The target is a glycosyl transferase family 28 C-terminal domain-containing protein from Salinicola. The site addressed here is formed mostly by loops and the starts of helices, where glycines lie among polar side chains and a few hydrophobic ones.

Target sequence: MIFLTAGGQLPFDRLAEVALEGARSLPEEPVIYQAGPGGTAWFEHRDVPANLAVEEFMEVGRHRKLMVEARWVVSHAGMGSLLPLLEQARPVLVFPRLKRYREHRNDHQLDTAIAMRERFGLAFYTESQALISQLAQTLSATDDSKLELIERRREEFGHRLQGMLESRVR

Starting design, a helical minibinder of 77 residues: SEFDEIKREIEKNLGKRAEKYPELADKIADKLSYIQDFLGDMEGQAVGTPEFEEYKSLLKSVKEILERVEKIVKENQ

Computed backbone of the complex, before any changes:
């Protein structure tokens, strides 16, 4: 199945579109979308296919289970969402919030997505249609050596980020 | 608590700093927005745990500080 997450704070209408059109393109694939607070409103006047489940909130056990079981995780570019995915070497596609869509005050999620691509080789998309097209295609099997490299780099980056966050708060 | 200390540090090092140095307010708002985004993810993953209410409270404080700093940004445009 495919798991998509918008994080825990804001709706993300472009990602809701990816979830809906992705589910329509893959009618036999279970698609689960964690929409965040108020994120279910986007679907109220739309035909939701039977293979798409939209959930505003998830208990920690369910969230963790979906991350482990998903064939693909599609995640906004929040570090709190990306760090667990990197730590567990999950196949992730990154979809950053952008300032031009008024999704954030700046492009910090885009900066994060670029850094994740440079450090860990994670693919990111800035346009919903490109991401929908990618989900409709079956990706090749992940190279085990690439997963090991991603895991090592992720541990180093996560350690630096924790130190940086502690320093900046103080 | 650890969360209360974090609240105080964010107020001191970001909120109060933007008031003292308004020319830094735009950059401080950028940092607060990043912190809000990160904590939002942490809160969303903490549903059903003891930490959930602490993350929620910390996020409320960060949102309030960011609103104050955004006012300073607008006043200096």
């Amino acid at each position: 199945m495919i798991f998509l997450t918008a994080g825990g704070q804001l709706p993300f209408d472009r990602l809701a579109e990816v979830a809906l059109e992705g589910a329509r393109s893959l009618p036999e694939e279970p698609v689960i979308y964690q929409a965040g607070p108020g994120g279910t409103a986007w679907f109220e006047h739309r035909d939701v296919p039977a293979n798409l489940a939209v959930e505003e909130f998830m208990e920690v056990g369910r969230h963790r289970k979906l991350m482990v079981e998903a064939r693909w995780v599609v995640s906004h570019a929040g570090m709190g969402s990306l760090l667990p995915l990197l730590e567990q070497a999950r196949p992730v596609l990154v979809f950053p919030r952008l300032k031009r869509y008024r999704e954030h005050r700046n492009d910090h999620q885009l900066d994060t997505a670029i850094a994740m691509r440079e450090r860990f080789g994670l693919a990111f998309y800035t346009e919903s249609q490109a991401l929908i097209s990618q989900l409709a295609q079956t990706l090749s099997a992940t190279d085990d050596s690439k997963l090991e490299l991603i895991e090592r780099r992720r541990e180093e980056f996560g350690h630096r980020l924790q130190g940086m966050l502690e320093s900046r708060v103080r | 608590s650890e969360f209360d200390e974090i609240k105080r540090e964010i107020e001191k090092n970001l909120g109060k700093r933007a008031e003292k140095y308004p020319e830094l307010a735009d950059k401080i708002a950028d940092k607060l927005s990043y912190i809000q985004d990160f904590l939002g993810d942490m809160e969303g993953q903490a549903v059903g745990t003891p930490e959930f209410e602490e993350y929620k409270s910390l996020l409320k404080s960060v949102k309030e500080i960011l609103e104050r700093v955004e006012k300073i940004v607008k006043e200096n445009q």

At the start, the binder's second helix supplied most of the interface, running from target Arg105 past His108 to Gly80 and Ser81. The following loop lay against target Met58 to Val60, and the third helix reached target Gln9 and Arg105. Each variant was made from, and compared with, the best design up to that point, called the working design. All structures and outcomes were computed from models of the interface, and none was measured.

## Variant 1: E9D and K31R

E9D shortened an acidic side chain in the binder's first helix, and K31R exchanged one basic residue for another in the second. Neither original residue had a consistent partner on the target. The pair was predicted to be neutral and was not kept. Asp9 only grazed target Val169 and Arg170, while Arg31 found no lasting contact.

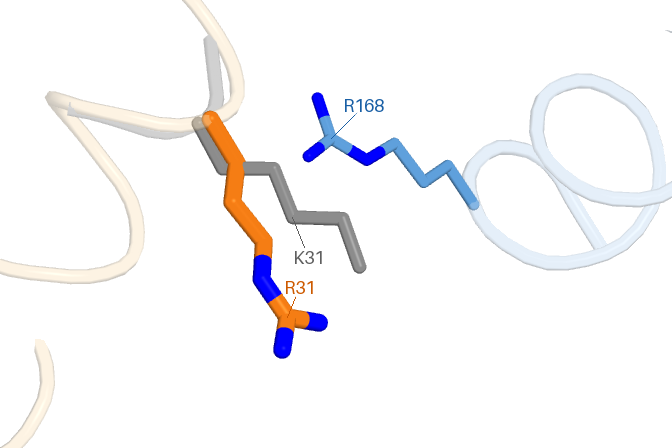
K31R is shown near target Arg168, with the old side chain in gray, the new one in orange and the target in blue. In every panel, a dashed line is a polar contact in that particular model; the text follows the consensus of the predictions, so the two can differ.

## Variant 2: D30S

D30S removed a second-helix carboxylate that formed a salt bridge with target Arg105 and a hydrogen bond with Asn106. The variant ranked far lower. Ser30 scarcely reached Asn106, and although binder Asp37 gained a hydrogen bond to target His104, binder Val47 lost contact with Met58. A short, uncharged serine probably could not replace the charge pairing with the arginine.

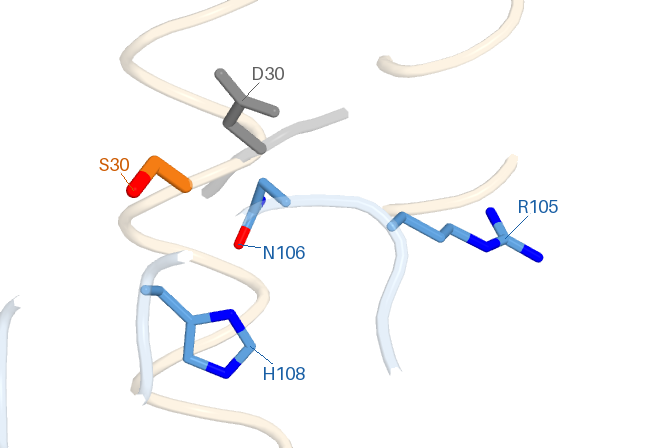
D30S is shown with target Arg105, Asn106 and His108.

## Variant 3: I6V

I6V trimmed a first-helix isoleucine that made no regular contact with the target. The ranking was essentially unchanged, and Ile6 stayed. Valine did not engage the target either, as expected for a conservative edit outside the interface.

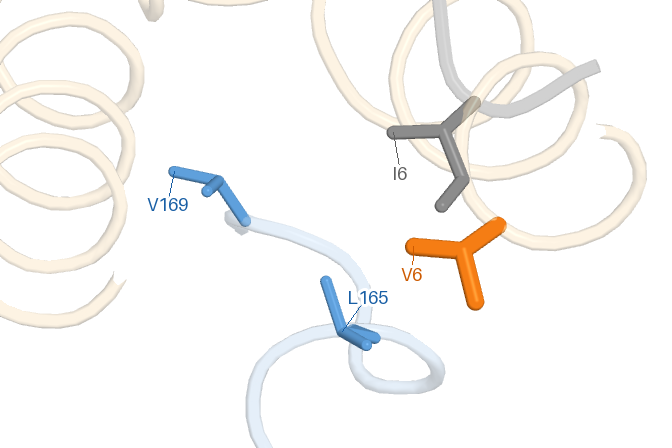
I6V is shown with target Leu165 and Val169.

## Variant 4: K31D

K31D reversed the charge of binder Lys31, which had no stable target partner. The calculation strongly disfavored it. Asp31 also had no partner, but binder Tyr34 came against target Arg168, and binder Ala29 lost its contact with Arg105. The contacts do not explain so large a penalty, though another acid beside binder Asp30 may have disturbed the local electrostatics.

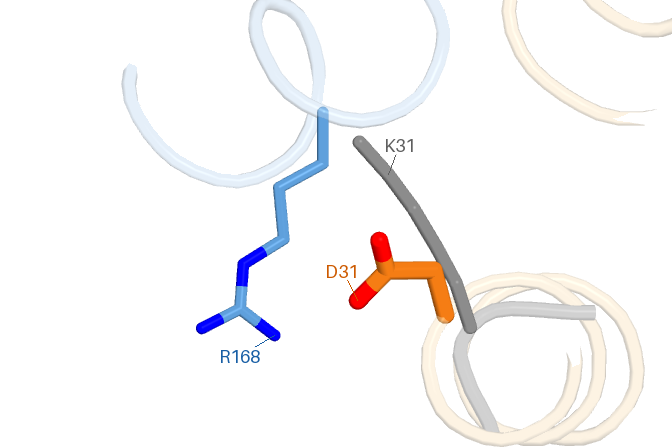
K31D is shown with target Arg168.

## Variant 5: A29E

A29E put a long acidic side chain on the second helix, where a methyl group had rested against target Arg105. It was predicted to be highly deleterious, and the binder could no longer be placed reliably. Glutamate beside arginine looks attractive, but there may have been too little room, and binder Asp26, Asp30 and Glu70 already paired with that charge.

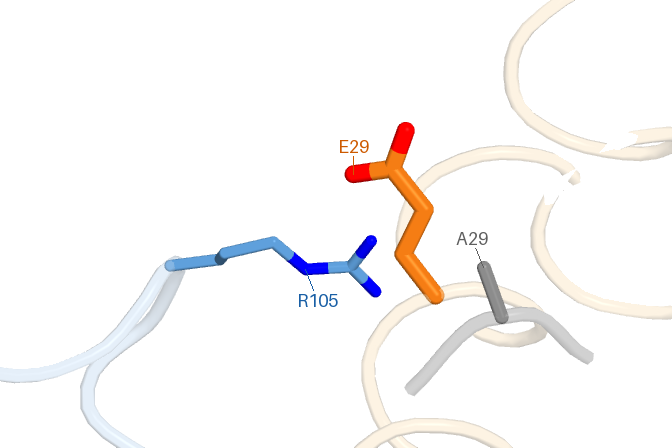
A29E is shown with target Arg105.

## Variant 6: G44N

G44N added a side chain late in the second helix, where glycine had only brushed target Gly8, Gln34 and Met58. The variant ranked higher and became the working design. Asn44 lay against target Gly7, Gly8 and Phe57 and hydrogen-bonded to Gln34, while binder Asp41 gained contact with Gly78. The compact amide seems to have filled an empty space and supplied a partner for the glutamine lining it.

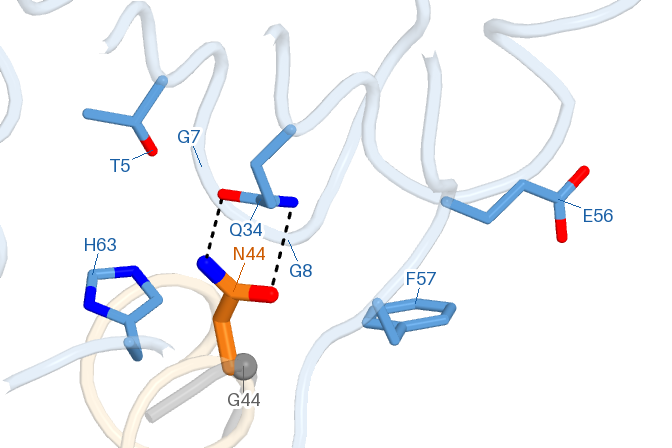
G44N is shown among target residues including Gly7, Gly8, Gln34 and Phe57.

## Variant 7: V47S

V47S placed a small polar residue in the loop after the second helix. Valine had leaned on target Met58 and Glu59, with a main-chain hydrogen bond to Val60. The result was far inferior by the score. Ser47 kept the backbone bond but lost the packing, and binder Thr49 came away from Val60. Backbone pairing alone was apparently insufficient without a nonpolar side chain to seat the loop.

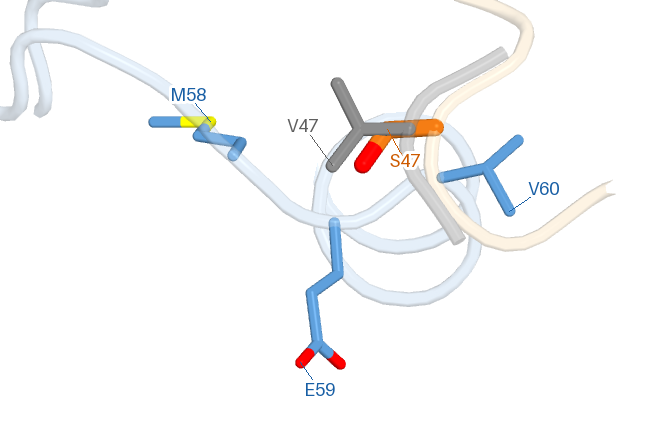
V47S is shown with target Met58, Glu59 and Val60.

## Variant 8: E43K and L66Y

E43K reversed a second-helix charge that just reached target Gly8, and L66Y replaced a third-helix leucine with no persistent target contact. The calculation favored the pair, and both edits joined G44N in the working design. Lys43 hydrogen-bonded to the backbone of Gly8, and Tyr66 settled against target Arg105. Lysine can donate to a carbonyl as glutamate cannot, and an aromatic ring offers arginine a broad surface. Either could have helped, but they were not tested separately.

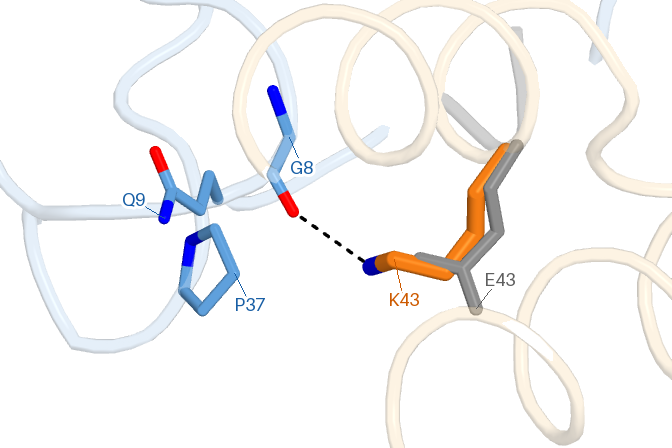
E43K is shown with target Gly8, Gln9 and Pro37.

## Variant 9: V47W

V47W greatly enlarged the loop valine, which by now touched target Phe57 as well as Met58 and Glu59. This variant ranked much lower. Trp47 retained those contacts and the backbone bond to Val60, and binder Gly40 even gained a main-chain hydrogen bond with target Gly8. The contacts therefore leave the loss unexplained, although the indole may have been awkward to accommodate.

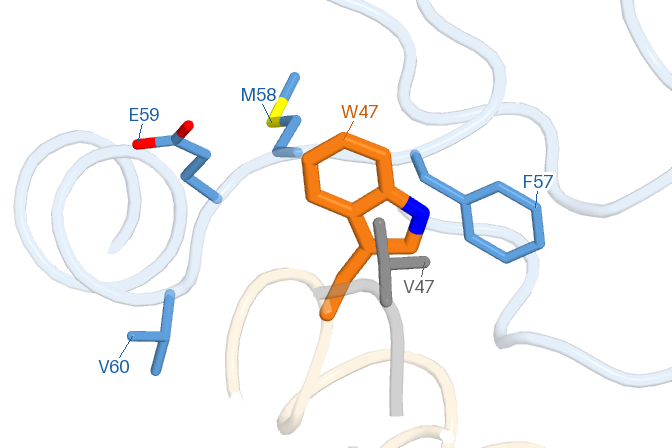
V47W is shown with target Phe57, Met58, Glu59 and Val60.

## Variant 10: Q36A and D41E

Q36A cut back a second-helix glutamine lying against target Gln9. D41E lengthened an aspartate that nestled against target Gly78, Gly80 and Ser81, hydrogen-bonding to His76, Ser81 and the backbone of Gly80 and Ser81. Together they were predicted to be severely deleterious, and no dependable pose emerged. Aspartate suits the exposed backbone amides at the start of a helix, and an extra methylene could spoil that geometry, but the loss of Gln36 may also have mattered.

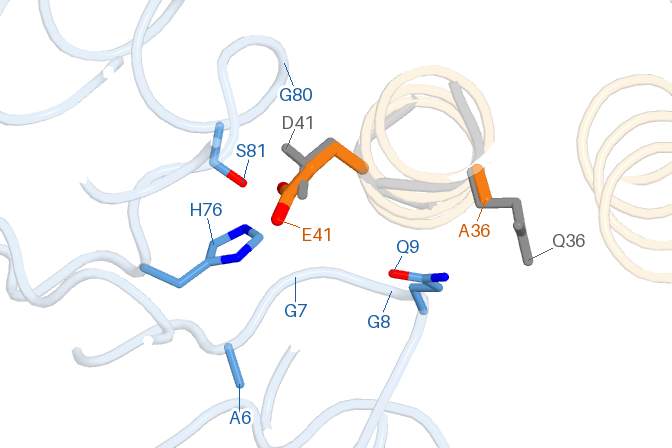
D41E and Q36A are overlaid on the earlier design's pose, with target Gln9, His76, Gly80 and Ser81 among the residues drawn.

## Variant 11: L59W

L59W introduced a large aromatic on the third helix. Leu59 had initially touched target Gln9, but in the working design it only skimmed Gly8. The edit was neutral by the score and was not carried forward. Trp59 did reach Gln9, so the cost of fitting its bulk perhaps offset the added contact.

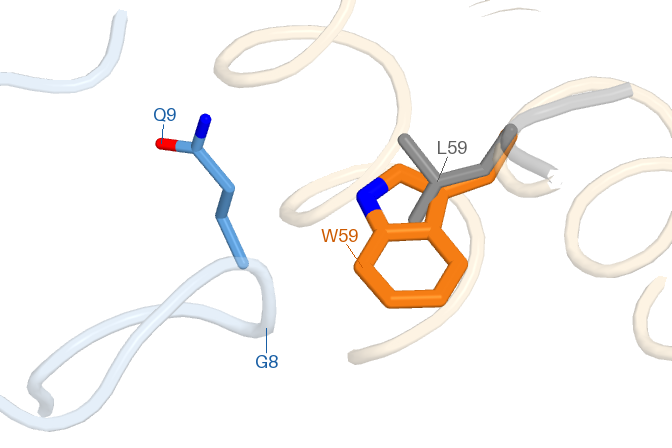
L59W is shown with target Gly8 and Gln9.

## Variant 12: A29V

A29V modestly enlarged the alanine facing target Arg105. It ranked lower. Val29 still touched the arginine, but binder Asp26 lost its backbone hydrogen bond to that residue, and binder Ser33 lost its packing there. New contacts from binder Tyr34 to target Met79, and from binder Asp37 to Gln9 and His104, did not compensate. As with glutamate, extra volume probably disturbed the fit around Arg105.

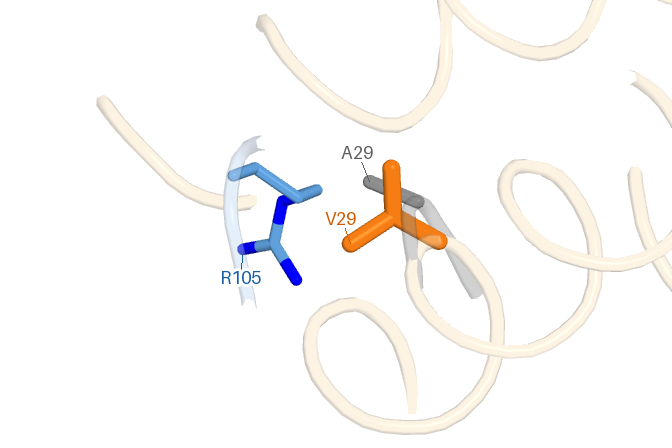
A29V is shown with target Arg105.

## Variant 13: N44G and E53K

N44G removed the asparagine that contacted target Gly7, Gly8 and Gln34, while E53K reversed a third-helix charge with no settled target partner. The combination was heavily disfavored, and the model gave no trustworthy placement. Losing Asn44 is the natural suspect given its earlier benefit. However, the starting design had a defined pose with Gly44, so E53K or the intervening edits may have contributed.

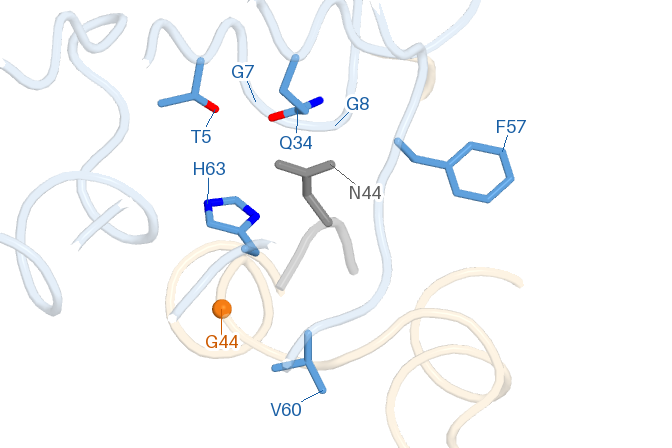
N44G is overlaid on the earlier design's pose, near target Gly7, Gly8, Gln34 and Phe57.

## Variant 14: A29Y and V47K

A29Y put a ring where alanine met target Arg105, and V47K put a charge where valine met target Phe57 through Val60. The variant ranked far below the working design, with its position on the target uncertain. Crowding at the arginine and a poorly seated loop would both fit the earlier results, but their shares cannot be separated.

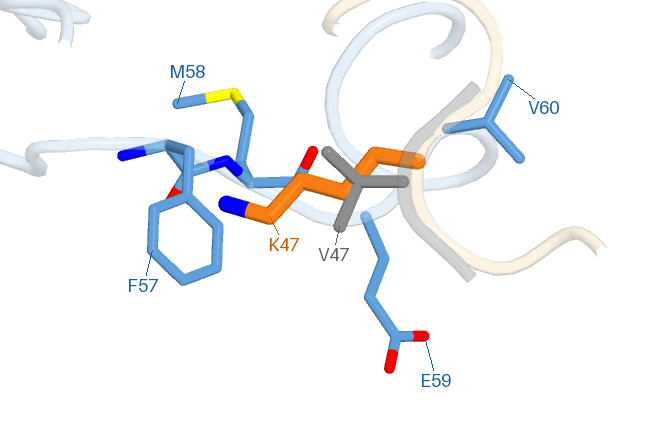
V47K is overlaid on the earlier design's pose, with target Phe57, Met58, Glu59 and Val60.

## Variant 15: F38L

F38L exchanged the second-helix ring covering target Gly80 for a branched aliphatic side chain. The edit was predicted to be strongly deleterious, leaving no reliable pose to inspect. Glycine exposes flat backbone that a phenyl ring can cover closely, and leucine probably could not reproduce that fit.

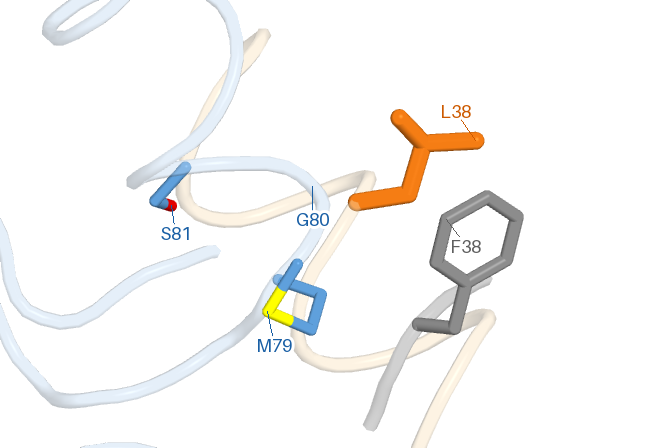
F38L is overlaid on the earlier design's pose, with target Met79, Gly80 and Ser81.

## Variant 16: K63R

K63R altered a third-helix lysine that had hydrogen-bonded to target Gln9 at the start but no longer held a regular contact. The variant ranked about level, so lysine was retained. Arg63 made only a glancing approach to Gln9, apparently adding little while preserving the charge.

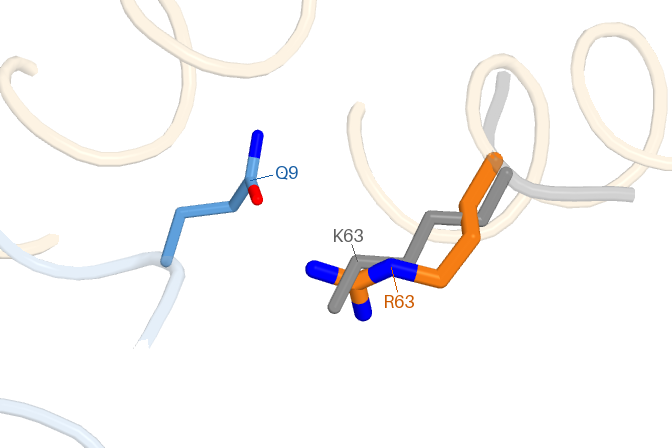
K63R is shown with target Gln9.

## Variant 17: L59F

L59F placed a phenyl ring where the third-helix leucine lightly touched target Gly8. It was predicted to be beneficial and entered the working design. Phe59 rested against target Gln9. Tryptophan had reached the same residue without benefit, so the contact alone does not explain the gain; the smaller ring may have fitted more comfortably.

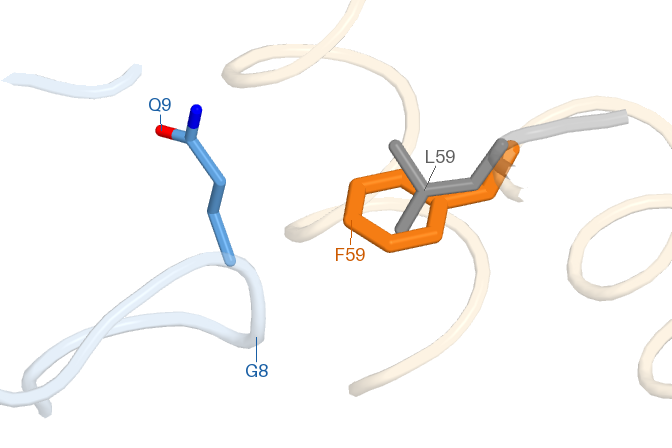
L59F is shown with target Gly8 and Gln9.

## Variant 18: D37H

D37H replaced a central second-helix aspartate that touched target His104 and hydrogen-bonded to His108 and Gln109. The variant was greatly inferior by the score and could not be positioned with confidence. A bulkier, largely neutral imidazole was probably a poor substitute for a compact anionic acceptor among these hydrogen-bond donors.

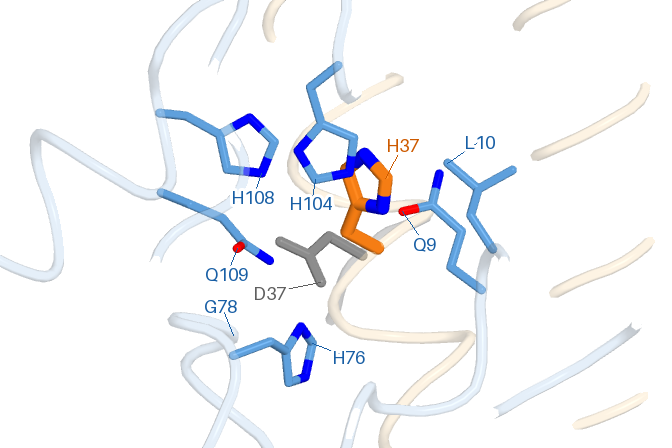
D37H is overlaid on the earlier design's pose, near target His76, His104, His108 and Gln109.

## The final design and what the target wants

The best design was variant 17, carrying E43K, G44N, L59F and L66Y. It ranked far higher than the starting design, and its interface was predicted with confidence.

Final sequence: SEFDEIKREIEKNLGKRAEKYPELADKIADKLSYIQDFLGDMKNQAVGTPEFEEYKSLFKSVKEIYERVEKIVKENQ

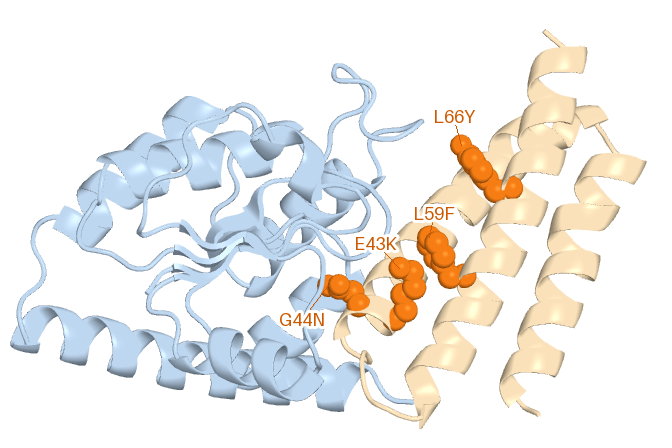
The whole final complex is shown with the target in pale blue, the binder in pale orange and the side chains changed from the start as orange spheres.

The predictions favored a second helix that presents short acidic side chains to the target's polar groups: Asp30 to Arg105 and Asn106, Asp37 to His108 and Gln109, and Asp41 to His76, Gly80 and Ser81, although Asp41 was only changed in a paired edit. They also favored a small Ala29 beside target Arg105, an aromatic Phe38 over target Gly80, and a compact, nonpolar Val47 where the binder's loop pairs with the backbone of target Val60.

Around that core, the calculation preferred an amide at binder position 44 reaching target Gln34, and a phenyl ring at 59 against target Gln9. A lysine donor at 43 and a tyrosine at 66 were favored as a pair. The predictions argued against enlarging binder Ala29, replacing the interface aspartates, making position 31 acidic, trading Phe38 for leucine, or making position 47 polar or bulky. Conservative edits outside the main contacts made little difference.